# Substitutions in a minibinder against a Neptunomonas STAS domain-containing protein

The target was a STAS domain-containing protein from Neptunomonas.

Target sequence: MSASLQLIDIAEGGQRIFIESDLLFSSVIAVREAAEKAISDAQADCVIDFSRVNQADSSALSFCLCCMRLAKRLNKTLAFECLPADMASISDLVGLDHFSSNQAESGY

Starting binder: SESLKEELYEAIRQAANVIGEKPADLVLVLAEEVIEQGKTKGLSEEELDKRLKKLIEIIKKEIEKAKQ

This is the structural model for those sequences.
Amino acid sequence: MSASLQLIDIAEGGQRIFIESDLLFSSVIAVREAAEKAISDAQADCVIDFSRVNQADSSALSFCLCCMRLAKRLNKTLAFECLPADMASISDLVGLDHFSSNQAESGY
Amino acid sequence: SESLKEELYEAIRQAANVIGEKPADLVLVLAEEVIEQGKTKGLSEEELDKRLKKLIEIIKKEIEKAKQ
């Protein structure tokens, strides 16, 4: 068992969520569950920070999409920072605008 | 295309057998978003099929790595 993320409170009840685990099909479900709980519990905007992620596969994109859909349902703002190059590459290949390598943030 | 959708569902079925149903559901989430973004951009069916084929290739490689 390993910690999958770290929460740092930010102004006005928001949270910065550091992903501290690989984002692979083998690990992503636990990370998703923890991140979605953090988004649900936050009182304001959330930022997911990928700077501590070592390995990511396509499940990382699915993870982001699930988090984005949850935030939209809860009418909360969610941004992504420090996206790994692997995620940006896959996103470009399959045509997702959310995670373009030339954009530093994503939001609805 | 219908044949590419069949290939996608087969990949999801194989993923569920190897890595579990919850991770396999994430493949569907990604595929649906790729389709929706393509529709929003007005891509031809041929252009959308190329993106889906690339996604399926990526998923198959990732599932193969998971078997090891």
């Amino acid at each position: 068992m390993s910690a999958s993320l770290q929460l740092i409170d930010i102004a006005e009840g928001g949270q910065r969520i550091f992903i501290e685990s690989d984002l692979l099909f083998s690990s992503v479900i636990a990370v998703r569950e923890a991140a979605e709980k953090a988004i649900s519990d936050a009182q304001a905007d959330c930022v997911i920070d990928f700077s501590r992620v070592n390995q990511a596969d396509s499940s990382a994109l699915s993870f982001c999409l699930c988090c984005m859909r949850l935030a939209k349902r809860l009418n909360k703002t969610l941004a992504f920072e420090c996206l790994p190059a692997d995620m940006a590459s896959i996103s470009d290949l399959v045509g997702l605008d959310h995670f373009s390598s030339n954009q530093a943030e994503s939001g609805y | 295309s219908e044949s590419l959708k069949e290939e996608l569902y087969e990949a999801i079925r194989q993923a569920a057998n190897v890595i579990g149903e919850k991770p396999a559901d994430l493949v569907l989430v990604l595929a649906e978003e790729v389709i929706e973004q393509g529709k929003t951009k007005g891509l031809s069916e041929e252009e959308l099929d190329k993106r889906l084929k690339k996604l399926i290739e990526i998923i198959k490689k990732e599932i193969e790595k998971a078997k090891q």

All structures and effects on binding described here were computed, and none has been tested by experiment.

## L26F and E62W

Binder Leu26, in helix 2, lay against target Val28, Ile29 and Ser62. Binder Glu62, in helix 3, touched target Phe25 and Asp57 and hydrogen-bonded to Ser58. The verdict on the pair was a large predicted loss. Phe26 added target Arg32 and Phe63, but Trp62 gave up the Ser58 bonds, possibly a greater cost. Only predicted gains were carried forward, so the starting design remained the current lead.

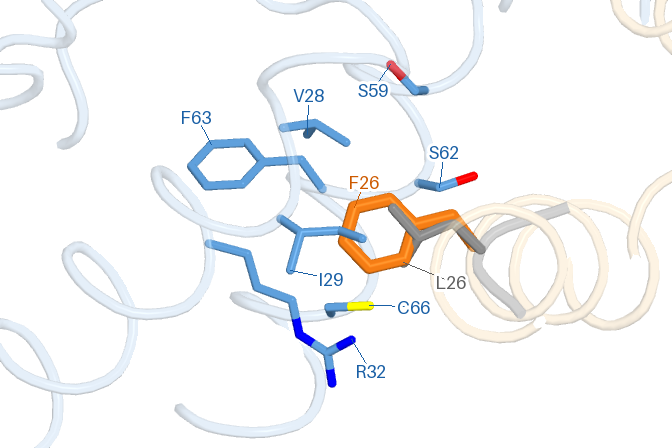
L26F near target Val28, Ile29, Arg32 and Phe63, with the old side chain gray, the new one orange and target residues blue. Throughout, dashed lines are the polar contacts of just the one model drawn; some don't hold up in repeat predictions, and the text doesn't count them.

## V29T and K54R

Binder Val29 (helix 2) touched target Leu65, and binder Lys54 (helix 3) touched target Leu93. In the model, these substitutions seemed to help binding, and the variant became the current lead. Thr29 only grazed the target, while Arg54 added a hydrogen bond to the Leu93 backbone, a plausible but unisolated source of the gain.

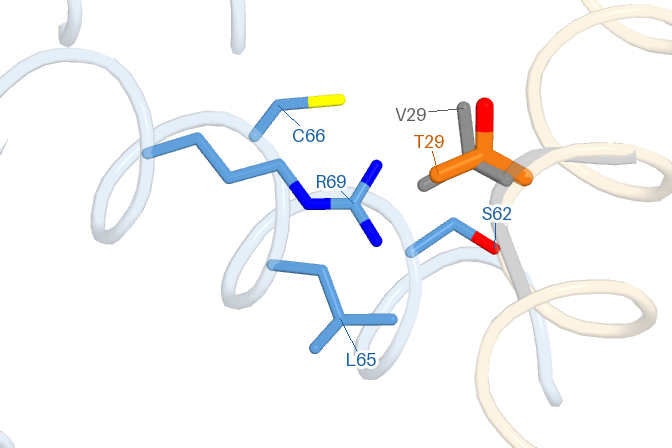
V29T beside target Leu65 and Arg69.

## I19M and L26H

Binder Ile19, in helix 1, met target Phe25, while binder Leu26 covered target Val28, Ile29, Arg32 and Ser62. On this prediction, the pair would weaken binding. Met19 kept its contact. His26 hydrogen-bonded to Arg32 but left Ile29, suggesting that a polar ring replaced leucine's hydrophobic packing poorly.

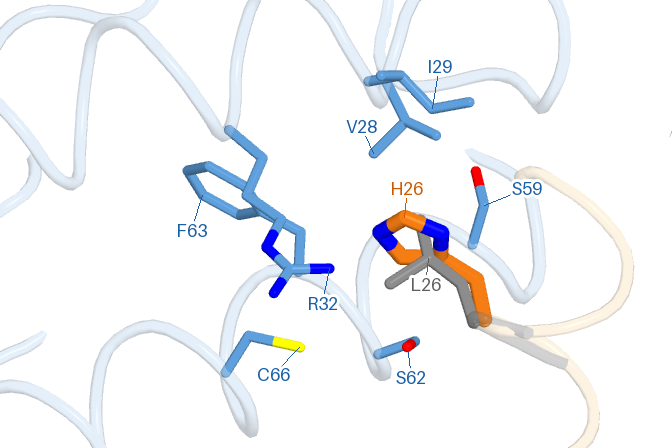
L26H among target Val28, Ile29, Arg32 and Ser62.

## L4A and E62D

Binder Leu4, in helix 1, had no lasting target contact, whereas binder Glu62 both packed against and hydrogen-bonded to target Ser58. The computed verdict was a loss. The shorter Asp62 kept the bonds without the packing, and binder Arg51 lost its bond to target Gly95. Ala4 remained off the interface, though an indirect effect was possible.

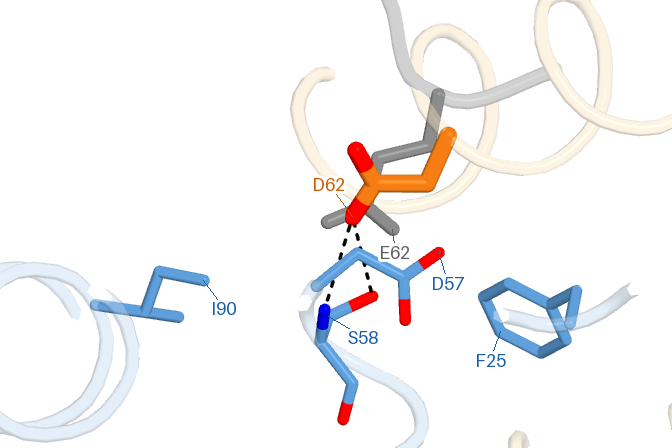
E62D near target Phe25, Asp57 and Ser58.

## I19V and P23E

Binder Ile19 rested on target Phe25, and binder Pro23, early in helix 2, on target Phe25 and Ile29. These substitutions appeared to improve predicted binding and entered the current lead. Val19 hardly reached Phe25, and Glu23 kept proline's partners, so the contacts offered no clear explanation.

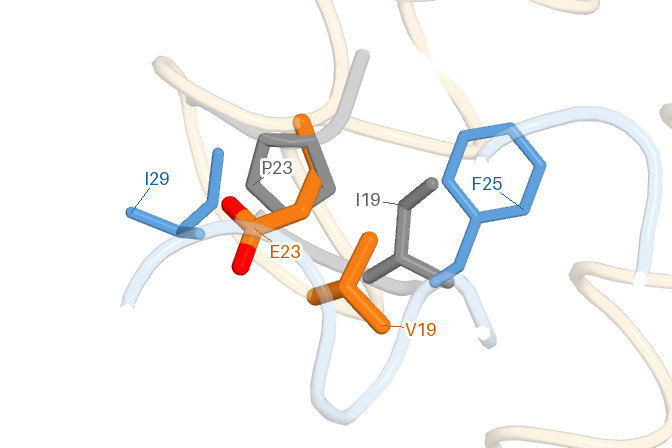
P23E and I19V beside target Phe25 and Ile29.

## K22D and E23M

Binder Lys22 touched target Ile29 and formed a salt bridge with target Glu33, while binder Glu23 contacted target Phe25 and Ile29. Binding was predicted to be about the same. Asp22 put like charges together, whereas Met23 spread onto target Val28 and Ser59. Repulsion and extra packing may have cancelled.

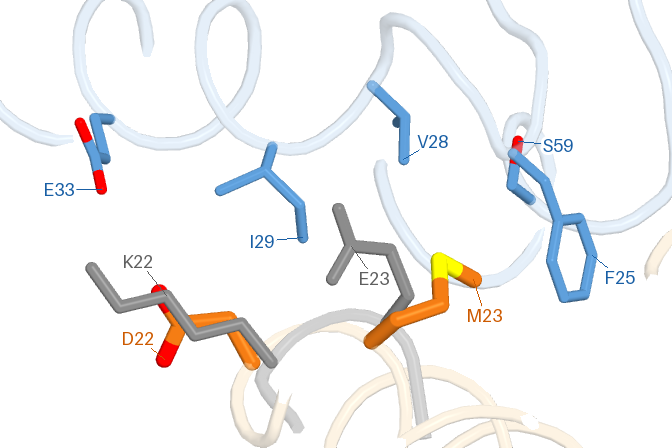
E23M and K22D near target Phe25, Val28, Ile29 and Glu33.

## E23W and E62D

Binder Glu23 and Glu62 both touched target Phe25, the former also reaching Ile29 and the latter Asp57 and Ser58. The model's verdict was a loss. Trp23 found no new partners, Asp62 again lost packing against Ser58, and binder Leu26 left target Val28 and Arg32. The bulky indole may have disturbed its neighbor.

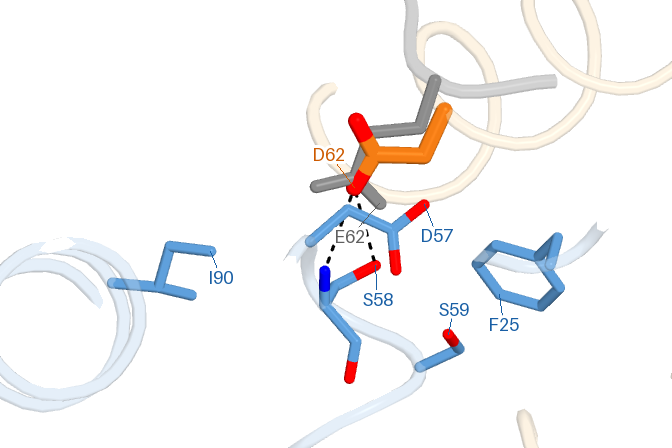
E62D with target Phe25, Asp57, Ser58 and Ser59.

## V34L and Q37Y

In helix 2, binder Val34 contacted target Val94 and Leu96, and binder Gln37 hydrogen-bonded to target His98. The pair looked roughly neutral for predicted binding. Tyr37 lay against Leu96 and His98 and bonded to target Asp97. However, Leu34 lost Val94, and binder Lys41 lost its bonds to target Gly95 and Asp97, probably making an even exchange.

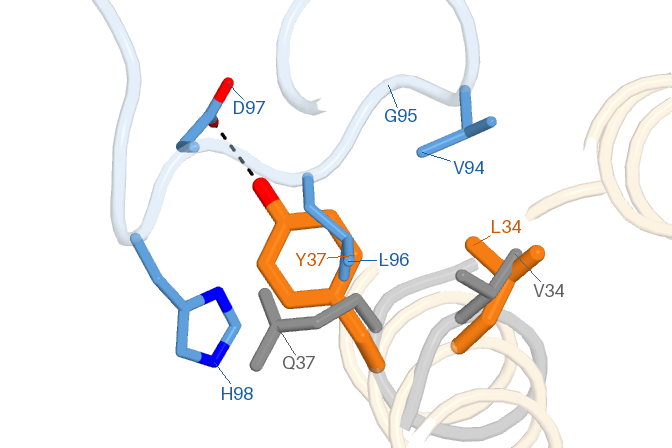
Q37Y and V34L along target Val94, Leu96, Asp97 and His98.

## L30G and L55V

Binder Leu30, midway along helix 2, sat against target Ser58 and Leu61, and binder Leu55 (helix 3) against target Val94. On this prediction, binding would be much weaker. Val55 retained its partner, but Gly30 scarcely met the target. Glycine likely left a cavity and may also have loosened the helix.

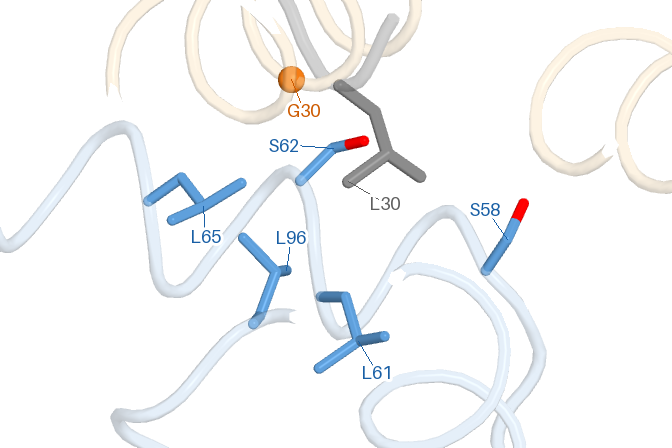
L30G facing target Ser58, Leu61, Ser62 and Leu65.

## E23L and R51K

Binder Glu23 touched target Phe25 and Ile29. Binder Arg51, in helix 3, lay along target Val94 and Gly95, hydrogen-bonding to the Gly95 backbone. The verdict was a predicted loss. Leu23 no longer reached Ile29, and Lys51 kept the charge and packing but not the bond, perhaps because it lacked arginine's reach.

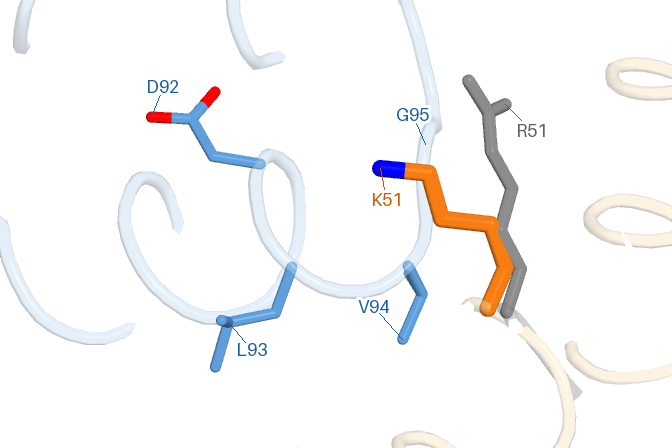
R51K beside target Val94 and Gly95.

## E23P and E62D

Binder Glu23 rested on target Phe25 and Ile29, and binder Glu62 engaged target Phe25, Asp57 and Ser58. These substitutions seemed to hurt modeled binding. The restored Pro23 kept both partners, while Asp62 again lost Ser58 packing. The result fitted a preference for glutamate at either position.

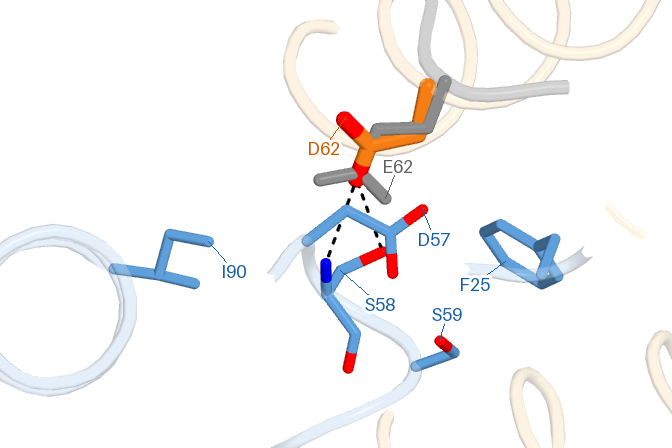
E62D next to target Phe25, Asp57 and Ser58.

## V27Q and E33L

In helix 2, binder Val27 touched target Phe25, and binder Glu33 lay across target Leu65 and Leu96 while hydrogen-bonding to His98. Binding was predicted to become far weaker. Gln27 added bonds to target Ser58 and Ser62, and Leu33 kept both leucines but lost His98. Burying an amide and removing a polar anchor could each have been costly.

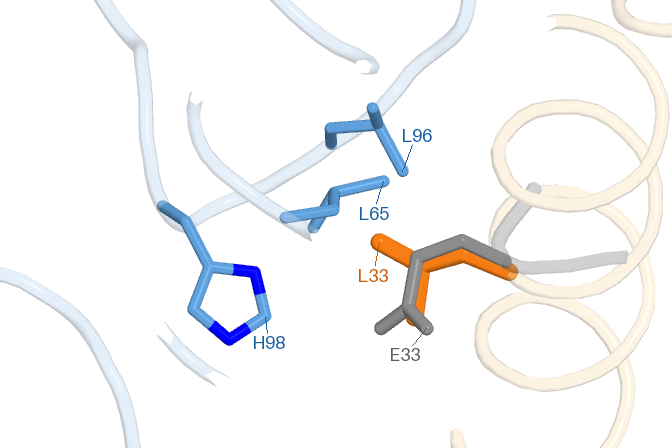
E33L near target Leu65, Leu96 and His98.

## Q37T and I59W

Binder Gln37 hydrogen-bonded to target His98, and binder Ile59 (helix 3) touched target Phe25. The computed verdict was a loss. Trp59 kept Phe25 and bonded to target Ser58, but Thr37 reached only target Leu96. Unlike glutamine or tyrosine, threonine was perhaps too short to meet His98.

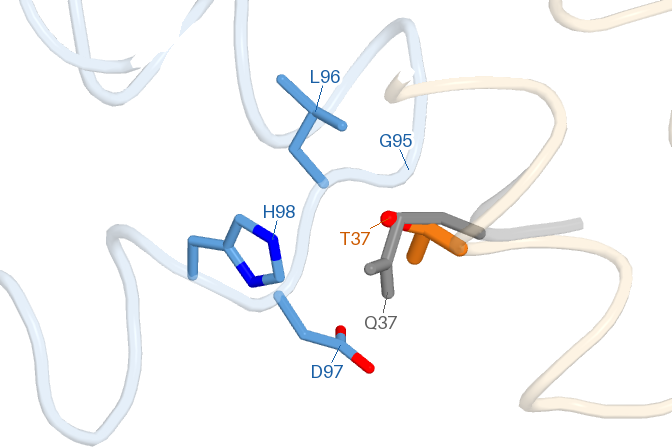
Q37T beside target Leu96 and His98.

## L30E and E33A

Binder Leu30 contacted target Ser58 and Leu61, while binder Glu33 spanned target Leu65, Leu96 and His98. In the model, the pair appeared to hurt binding. Glu30 bonded to Ser58 but left Leu61, Ala33 retained only Leu65, and binder Leu26 lost several contacts. One new bond probably could not repay the lost packing and a partly buried charge.

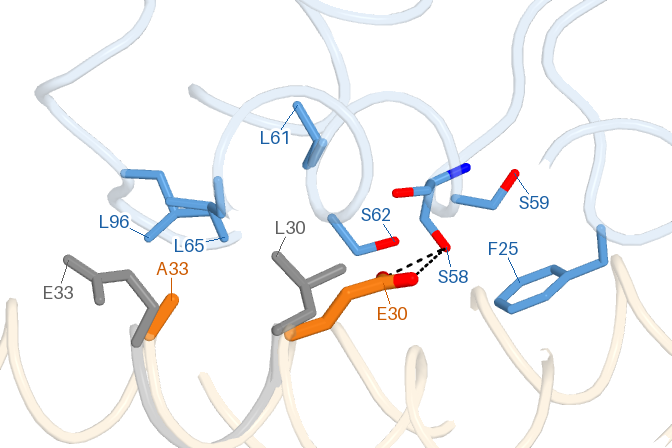
L30E and E33A facing target Ser58, Leu61, Leu65 and Leu96.

## E33R and E62Q

Binder Glu33 hydrogen-bonded to target His98, and binder Glu62 bonded to target Ser58 despite the like charge of nearby Asp57. On this prediction, binding would be much weaker. Gln62 bonded to both Asp57 and Ser58, but the binder shifted, with Arg33 abandoning His98 for target Val94 and Tyr108. Repulsion from target Arg69, which had paired with Glu33 in the starting design, may have contributed.

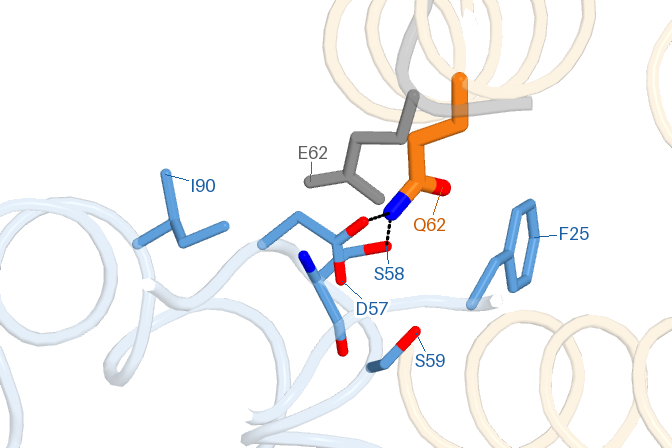
E62Q near target Phe25, Asp57 and Ser58.

## V19L and K67A

Binder Val19 only brushed target Phe25, and binder Lys67, near the end of helix 3, had no persistent target contact. The verdict was a predicted gain, and this variant became the current lead. The longer Leu19 settled against Phe25, a plausible benefit, although an indirect contribution from Ala67 could not be excluded.

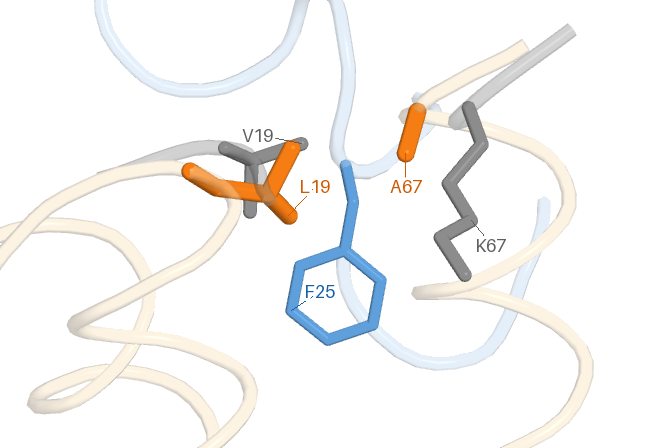
V19L and K67A, shown with target Phe25.

## T29I and E62D

Binder Thr29 now rested on target Leu65, and binder Glu62 still engaged target Phe25, Asp57 and Ser58. The pair seemed about neutral for predicted binding. Ile29 in the binder kept Leu65, and Asp62 lost Ser58 packing as before. Either aspartate cost little here, or other changes compensated, such as binder Ile58 meeting target Ile90.

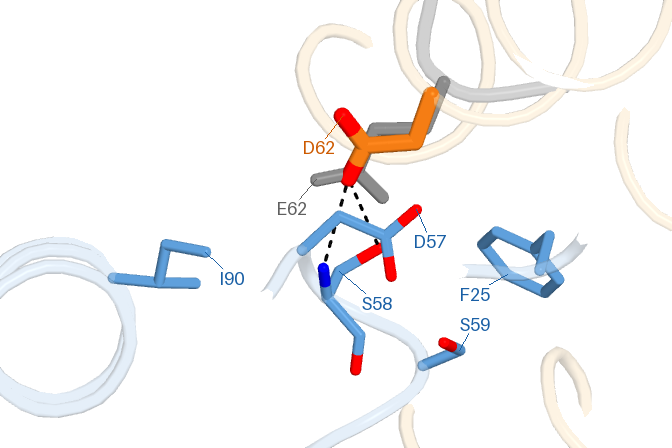
E62D among target Phe25, Asp57, Ser58 and Ile90.

## R54Q and E62A

Binder Arg54 and Glu62 hydrogen-bonded to the target's Leu93 backbone and Ser58, respectively. Binding was predicted to weaken. Gln54 made only glancing contact, and Ala62 kept target Phe25 and Asp57 but lost Ser58. The missing bonds apparently outweighed any relief of repulsion from Asp57.

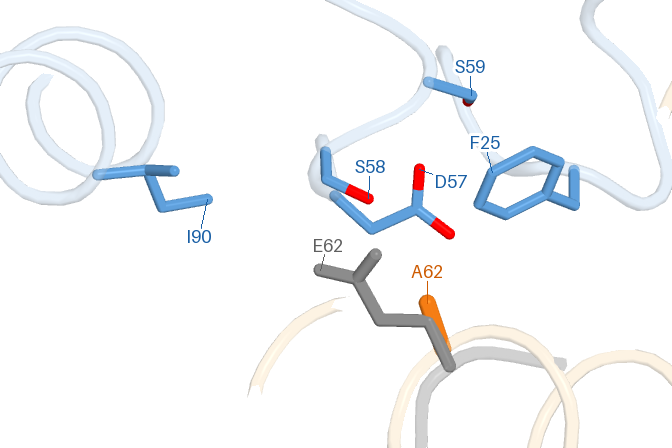
E62A beside target Phe25, Asp57 and Ser58.

## K22Q and V27F

Binder Lys22 touched target Ile29 and paired with target Glu33, while binder Val27 met target Phe25. The verdict was a large predicted loss. Gln22 lost the salt bridge, and although Phe27 kept Phe25, binder Leu19 and Glu23 lost it. Since Asp22 had been tolerated alongside Met23, crowding by Phe27 seemed the likelier cause.

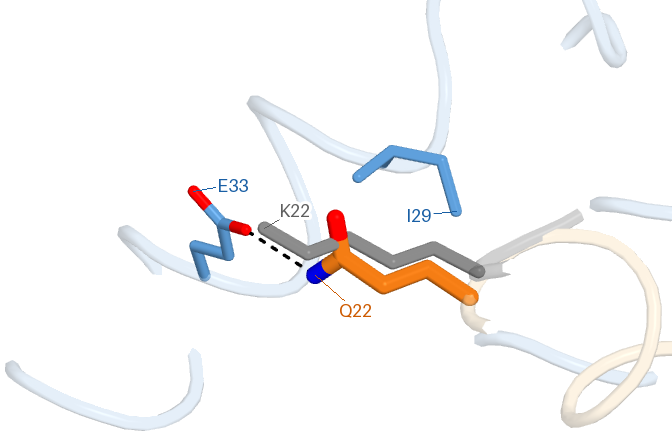
K22Q near target Ile29 and Glu33.

## The resulting design

The best design carried I19L, P23E, V29T, K54R and K67A. It was predicted to bind far better than the starting design, with a confidently modeled interface.

Final binder: SESLKEELYEAIRQAANVLGEKEADLVLTLAEEVIEQGKTKGLSEEELDKRLKRLIEIIKKEIEKAAQ

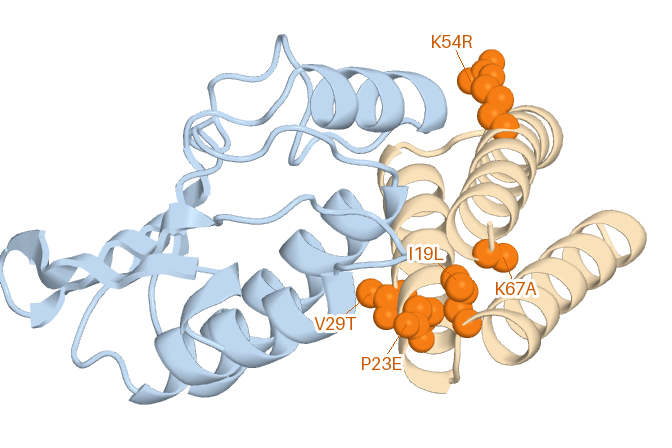
The final complex, with the target pale blue, the binder pale orange and side chains that differ from the start as orange spheres.

## What the predictions favor against this target

Because substitutions came in pairs, these preferences are inferences. The predictions favored medium-sized aliphatic side chains on the target's hydrophobic surface: binder Leu19 and Val27 against target Phe25, binder Leu26 against target Val28 and Ile29, binder Leu30 against target Leu61, and binder Val34 and Leu55 against target Val94.

Around that surface they favored long polar side chains. Binder Glu33 lay by target Arg69 and His98, binder Gln37 reached His98, and binder Glu62 bonded to target Ser58. Binder Lys41, Arg51 and Arg54 engaged target Asp97 and the backbone of Gly95 and Leu93. Near target Ile29, the favored combination was binder Lys22 with Glu23, while binder position 29 accepted threonine or isoleucine.

The models argued against rings at binder positions 26 and 27, glutamine at 27, glycine or a charge at 30, and replacing Glu33. No variant that replaced binder Glu62 improved predicted binding, despite the nearby acid on the target.